# Reading a minibinder interface on a phage tail assembly protein

The surface covered by this 64-residue minibinder belonged to a phage tail assembly protein from Enterobacteriaceae. It combined a largely nonpolar patch, formed by several helices and edged with basic residues, with an acidic region spread over a loop and nearby helices.

Target sequence: MSFIRTIPLVFPITTANGVLSTLTVSTLTAKQVREIGKKFDADNDPSGFHALDQEFELAVAMTGQTDDIIAQLKKPDYNSLVVQVDRLTNYTTADLLEEEAAAKREAGEKADTITFLPDSPTLLVAIHDPVNGEMTEYRLQPPTVGLTRQLRIEKDAHRRGMMVASSCTGLHQDVIDQFHMPDFNHLMERVRDFLTQQGDFFQTETLTD

Starting binder sequence: SPLTEKEERILRKYLKFQAVLERRAREKASGDETDAEIAEEIHAQRMVNFLAYAIKPIIIALLL

Computed backbone of the complex, before any changes:
């Protein structure tokens, strides 16, 4: 299963297979974004060219088009594409689903009800794990204080943060890296809540007044 | 510090550029943007995207 958005090109381009008038944009996994990020040096980018090149590579990967085809886009259509690249990389699953529902309501269509179970979030994009098989949801529980104290020995903060997420889900870090970015972002926000909110924030409540 | 020097640089960059985006969002509501402000916002958004994978686990580690 995949999550896609379709972008109409105001300025269609001619390719070997005919006129391209739309692009399909899909999410990437956290691993794919990490591997693209490794190609470019964020620490040494005074001109901003590394950031621009990473943006282009994300756009290429997320559309499934060749570098050559993306380079042929007229700039206004590339700008439209980048808006979706940004959203599909940085928004949570809940944010994207709310955008879809809002767009349907504005078009006069019925929007699906969006329900997230806090203890077992649904993945926007199902993943395959060699140990767990196909996954469409995962379990989510707060970390223990003991775990957070044990993590002091790991000097790499990125790895410490992933270890917290791994503890909260029972999933290996390699499985979490297979989450598509909206699901990765959603998990990270839920873990952040576990570390910053008080216990009563997580109490189930029924608000029927 | 619970962060390495590289991680501290990454976090400072992220916070710097996120603050740019937040400031630009407030200023847009109050008036027209100059070309310099538009360029600043475009660059900030690219840097936030550039750091998207790296930053969230680092923030989680900082909150331990």
């Amino acid at each position: 299963m995949s999550f896609i958005r379709t972008i109409p090109l105001v300025f269609p381009i001619t390719t070997a297979n005919g006129v391209l008038s739309t692009l399909t944009v899909s999410t990437l996994t956290a691993k794919q974004v990490r591997e693209i990020g490794k190609k470019f040096d964020a620490d040494n980018d005074p001109s901003g060219f590394h950031a621009l090149d990473q943006e282009f590579e994300l756009a290429v990967a997320m559309t499934g088009q060749t570098d050559d085809i993306i380079a042929q886009l007229k700039k206004p259509d590339y700008n439209s594409l980048v808006v979706q690249v940004d959203r599909l990389t940085n928004y949570t699953t809940a944010d994207l689903l709310e955008e879809e529902a809002a767009a349907k309501r504005e078009a006069g269509e019925k929007a699906d009800t969006i329900t997230f179970l806090p203890d077992s979030p649904t993945l926007l994009v199902a993943i395959h794990d060699p140990v767990n098989g196909e996954m469409t949801e995962y379990r989510l529980q707060p970390p223990t204080v003991g775990l957070t104290r044990q993590l002091r020995i790991e000097k790499d903060a990125h790895r410490r943060g992933m270890m917290v997420a791994s503890s909260c889900t029972g999933l290996h870090q390699d499985v979490i890296d297979q989450f598509h970015m909206p699901d990765f972002n959603h998990l990270m926000e839920r873990v952040r809540d576990f570390l910053t909110q008080q216990g009563d924030f997580f109490q189930t409540e029924t608000l029927t007044d | 510090s619970p962060l390495t020097e590289k991680e501290e640089r990454i976090l400072r960059k992220y916070l710097k550029f996120q603050a740019v985006l937040e400031r630009r969002a407030r200023e847009k509501a109050s008036g027209d943007e100059t070309d310099a402000e538009i360029a600043e916002e475009i660059h900030a958004q690219r840097m936030v995207n550039f750091l998207a994978y790296a930053i969230k686990p680092i923030i989680i580690a900082l909150l331990l």

The binder's second helix made most of the contacts, running from the target's acidic E55 and D86 to the patch around F184, M188 and L195. Its first helix reached the target's D43 and A157. All structures here were predicted, and every outcome was computed from them rather than measured. Each mutant was compared with the baseline, the best design up to that point, and substitutions always refer to the binder.

## 1. R46H + I58R

Binder R46 formed a salt bridge with target E55 and lay against L52, while binder I58 rested on target H158. The mutant ranked far lower. It could not be placed reliably on the target, so its contacts were unknown. Losing the salt bridge or adding a charge beside H158 may have hurt, but the two effects could not be separated.

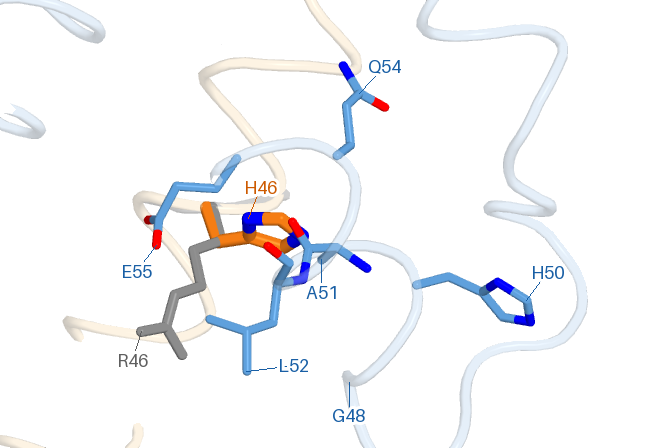
R46H, overlaid on the earlier design's pose near target L52 and E55, with the old side chain gray, the new one orange and target residues blue. In every panel, a dashed line is a polar contact in that particular model; the description keeps to bonds found in a majority of the models.

## 2. K56Q

In the second helix, K56 hydrogen-bonded to target N185 and leaned on both N185 and M188. Glutamine ranked higher, and K56Q entered the baseline. Q56 kept the N185 bond and the M188 contact, and added a hydrogen bond to target R192. In this setting, a neutral amide may have suited the nearby arginine better than another positive charge.

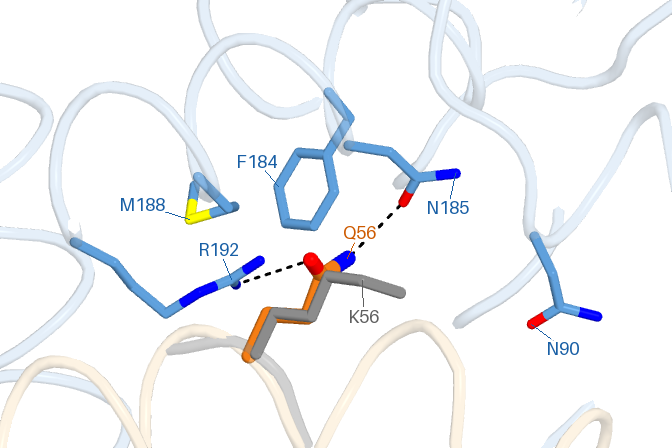
K56Q with target N185, M188 and R192.

## 3. A54I

The small second-helix residue A54 only grazed target H158. With isoleucine there, the design ranked lower. The larger side chain gained no firmer contact, and among several shifts elsewhere, binder K13 lost its salt bridge to target D43. The added bulk may have nudged the binder without filling any useful space.

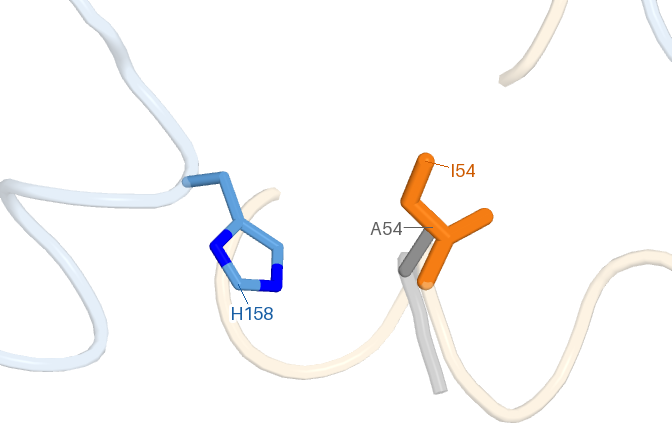
A54I beside target H158.

## 4. K13W

From the first helix, K13 paired with target D43 and hydrogen-bonded to the backbone of A42. The ranking was essentially unchanged, so the baseline stayed. W13 lay against target D45 and P46, while binder K6 and I10 met D43. New packing apparently offset the lost polar interactions.

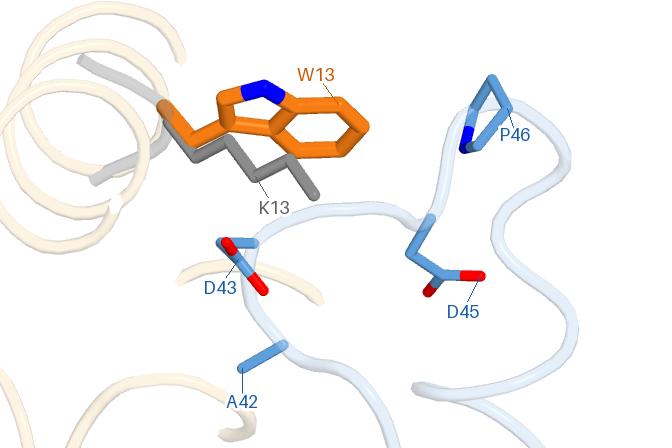
K13W with target A42, D43, D45 and P46.

## 5. M47T

M47, in the second helix, made only glancing contact with target A42 and A51. This mutant ranked lower. T47 found no lasting partner, and the salt bridge from binder K13 to target D43 disappeared. Threonine was probably too short to reach the target, and its branched side chain also tends to be less favorable in helices.

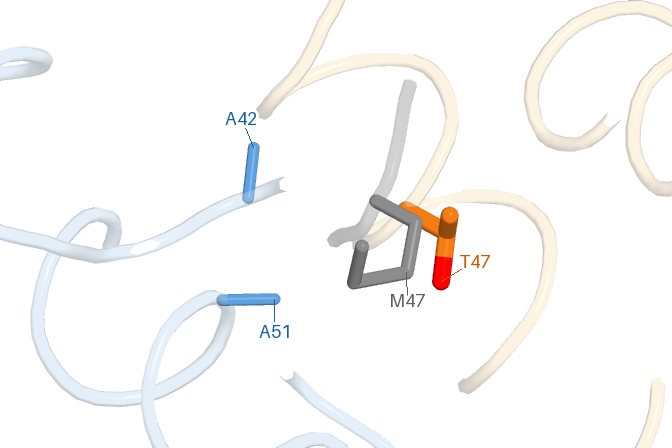
M47T near target A42 and A51.

## 6. N49D + I60V

On the second helix, N49 hydrogen-bonded to target D86 and N90, and I60 nestled among target G161, V164, M188 and V191. Together the substitutions ranked far lower. D49 kept the N90 bond but put a negative charge beside D86, while V60 no longer reached M188. Charge repulsion and looser packing were both plausible causes, and neither was tested alone.

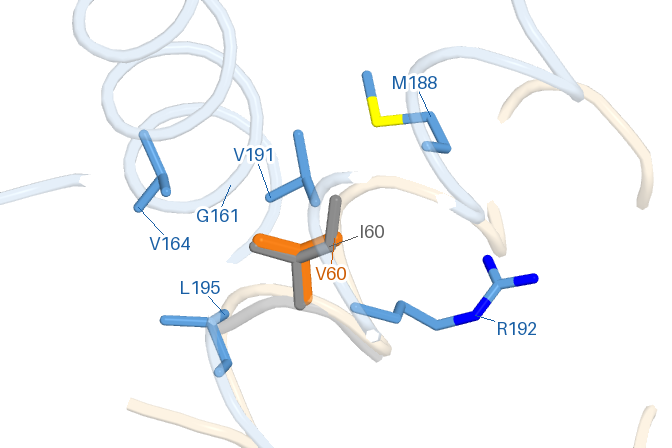
I60V among target G161, V164, M188 and V191.

## 7. Y53Q

The ring of Y53, on the second helix, sat against target A30, R34, H158 and F184, and the residue hydrogen-bonded to R34 and D177. The glutamine mutant ranked lower than the baseline. Q53 instead touched target V33 and bonded to N90, while binder E7 lost its hold on target A157 and H158. A slim amide probably could not replace the ring's broad packing surface.

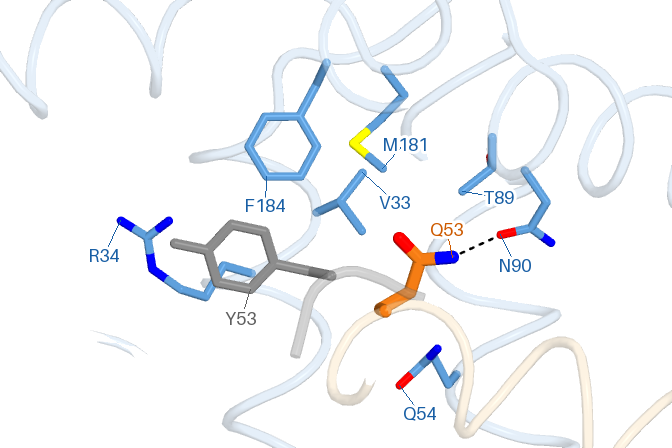
Y53Q with target V33, R34, N90 and F184.

## 8. I59D

Late in the second helix, I59 just brushed target R192. Aspartate sent the design far lower in the ranking. D59 did form a salt bridge with R192, but binder E7 again lost contacts with target A157 and H158. The local contacts did not explain so large a drop, although aspartate's poor helix propensity may have contributed.

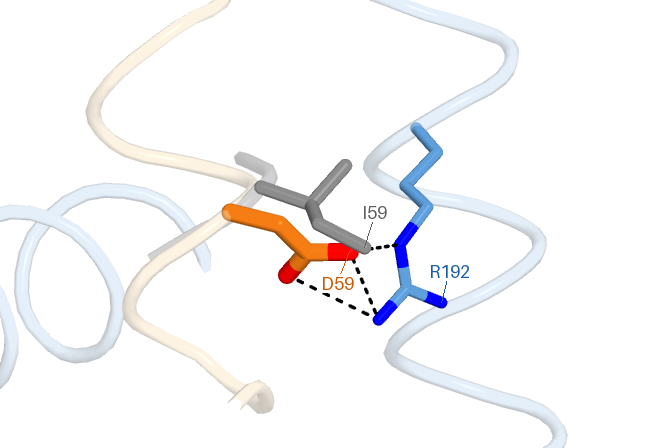
I59D beside target R192.

## 9. E7V + N49R

First-helix E7 bonded to the backbone of target A157 and H158, close to the similarly charged D156. Binder N49 bonded to target D86 and N90. The pair ranked far lower. V7 had no stable contact, whereas R49 made salt bridges with target E55 and D86, and binder P2 lost its backbone bond to target R160. Lost hydrogen bonds or the bulk of arginine may have outweighed the new charge pairs, but neither substitution could be singled out.

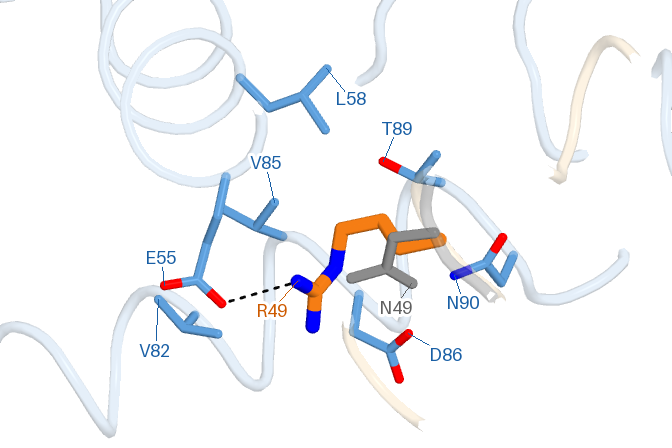
N49R with target E55, L58, D86 and N90.

## 10. P57F

P57 lay within the second helix, facing target H158, G161, M162 and F184. Phenylalanine ranked higher and was carried forward alongside K56Q. F57 retained all those neighbors and extended to target A157 and M188. The ring probably filled this largely nonpolar site more completely, and removing a proline may also have steadied the helix.

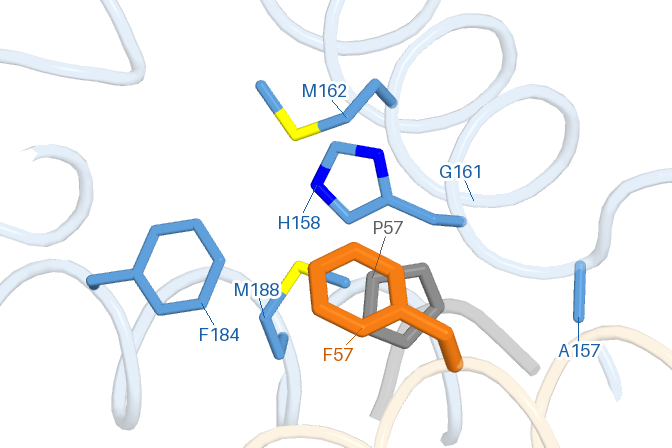
P57F among target A157, H158, G161, M162, F184 and M188.

## 11. K13R + Q56K

In the new baseline, K13 bonded to the backbone of target A42 and D43, and binder Q56 bonded to target N185. The mutant ranked about level and was not kept. R13 retained the A42 bond, while K56 touched N185 without a hydrogen bond. Either the substitutions offset each other, or glutamine mattered less once F57 was present.

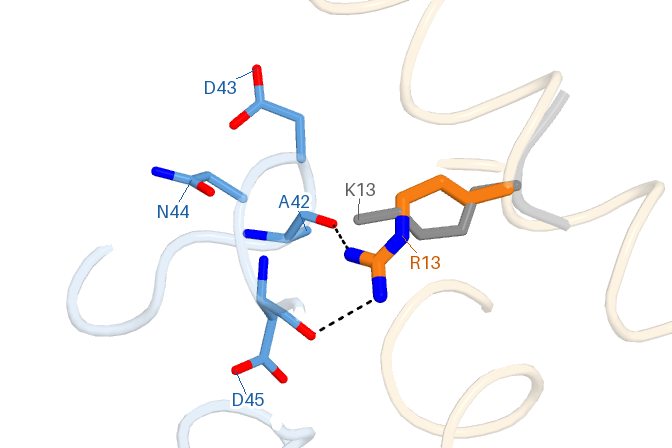
K13R from the double mutant, with target A42, D43, N44 and D45.

## 12. R46Y

Second-helix R46 rested on target A51 and L52 and still formed its salt bridge with E55. Replacing it with tyrosine left the design ranked far lower. No dependable binding arrangement emerged. Both mutants lacking R46 had now behaved this way, suggesting that its long, positively charged side chain helped position the binder at E55.

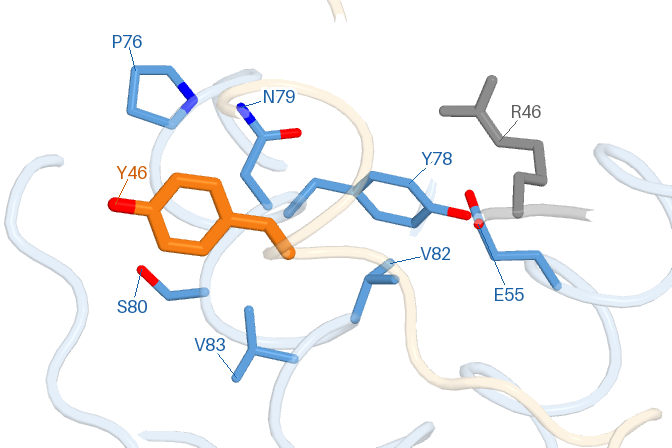
R46Y, overlaid on the earlier design's pose, with target E55, Y78, N79 and V82.

## 13. K13R

This substitution changed only K13, the hydrogen-bond partner of the target backbone at A42 and D43. The ranking hardly moved, and the baseline was retained. R13 lay against D43 without those bonds, and binder I10 also met D43, apparently an even trade. By implication, the return to K56 in mutant 11 had cost little as well.

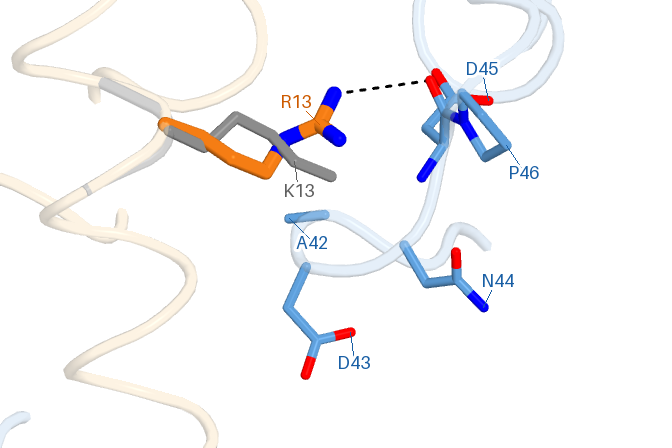
K13R alone, with target A42, D43, D45 and P46.

## 14. K13R + M47Q

Binder K13 bonded to the backbone of target A42 and D43, while binder M47 lightly touched target D45 and A51. This combination ranked higher, and both substitutions joined the baseline. Q47 hydrogen-bonded to D45, R13 bonded to the A42 backbone and lay against D43, and binder I10 settled on A42 and D43. Since K13R alone had been neutral, M47Q likely supplied the gain, at least with R13 present. Glutamine seemed to offer a polar group with the reach that threonine lacked.

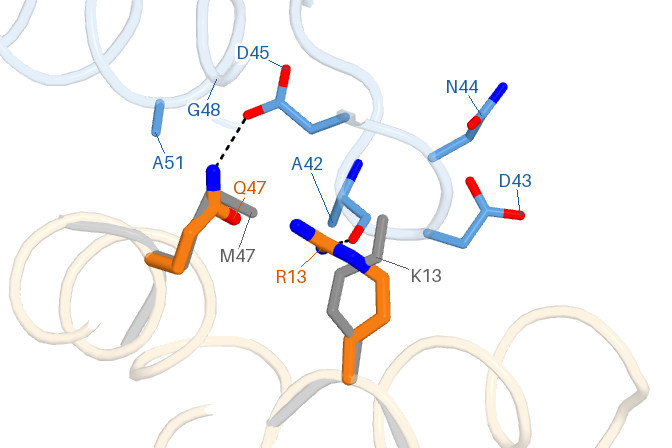
K13R + M47Q with target A42, D43, D45 and A51.

## 15. Y53F

Binder Y53 now contacted target V33, R34, H158, M181 and F184, with a hydrogen bond to H158. Phenylalanine ranked about the same, so tyrosine stayed. F53 lost H158 but kept the other neighbors and gained target A30. Set beside Y53Q, this suggested that the aromatic ring mattered more than its hydroxyl.

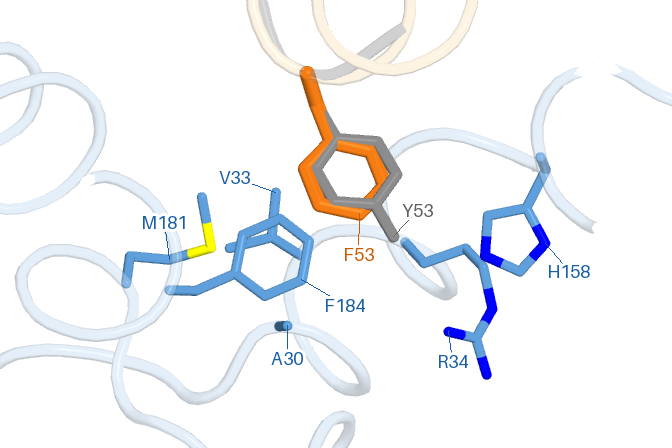
Y53F with target A30, V33, R34, H158, M181 and F184.

## The final design and what the target favored

The best design was mutant 14, carrying K13R + M47Q + K56Q + P57F. It ranked far higher than the starting binder, and its interface was predicted with confidence.

Final binder sequence: SPLTEKEERILRRYLKFQAVLERRAREKASGDETDAEIAEEIHAQRQVNFLAYAIQFIIIALLL

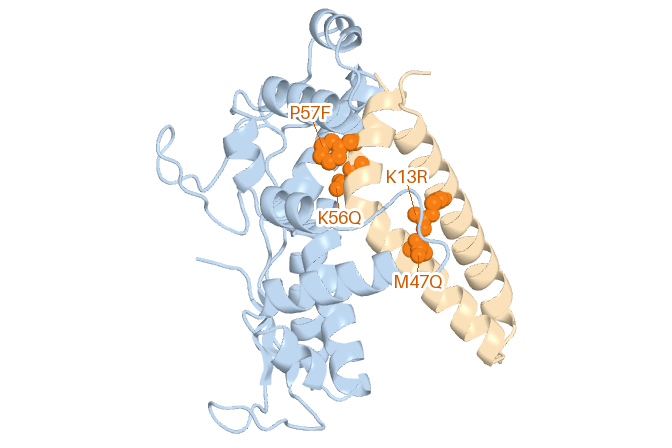
The whole final complex, with the target pale blue, the binder pale orange and side chains that differ from the start shown as orange spheres.

The predictions favored a second helix with aromatic rings at binder positions 53 and 57, both against target F184. Tyrosine or phenylalanine served at 53, and phenylalanine outranked proline at 57. Binder I60, L63 and L64 extended the nonpolar contact toward target V191 and L195, while binder F50 lay by target F40, although none of these was varied alone.

Along the acidic region, the predictions favored arginine at binder position 46 for target E55, glutamine at 47 for target D45, and retaining asparagine at 49 for target D86. Position 13 accepted lysine, arginine or tryptophan. Glutamine at 56 suited target N185, though its advantage appeared only before F57 was introduced.

The changes to avoid, by these predictions, were replacing R46, removing the ring at 53, and placing threonine at 47, isoleucine at 54 or aspartate at 59. Either charge at 49 was also suspect, but each was seen only in a double mutant. A new salt bridge alone did not guarantee better predicted binding.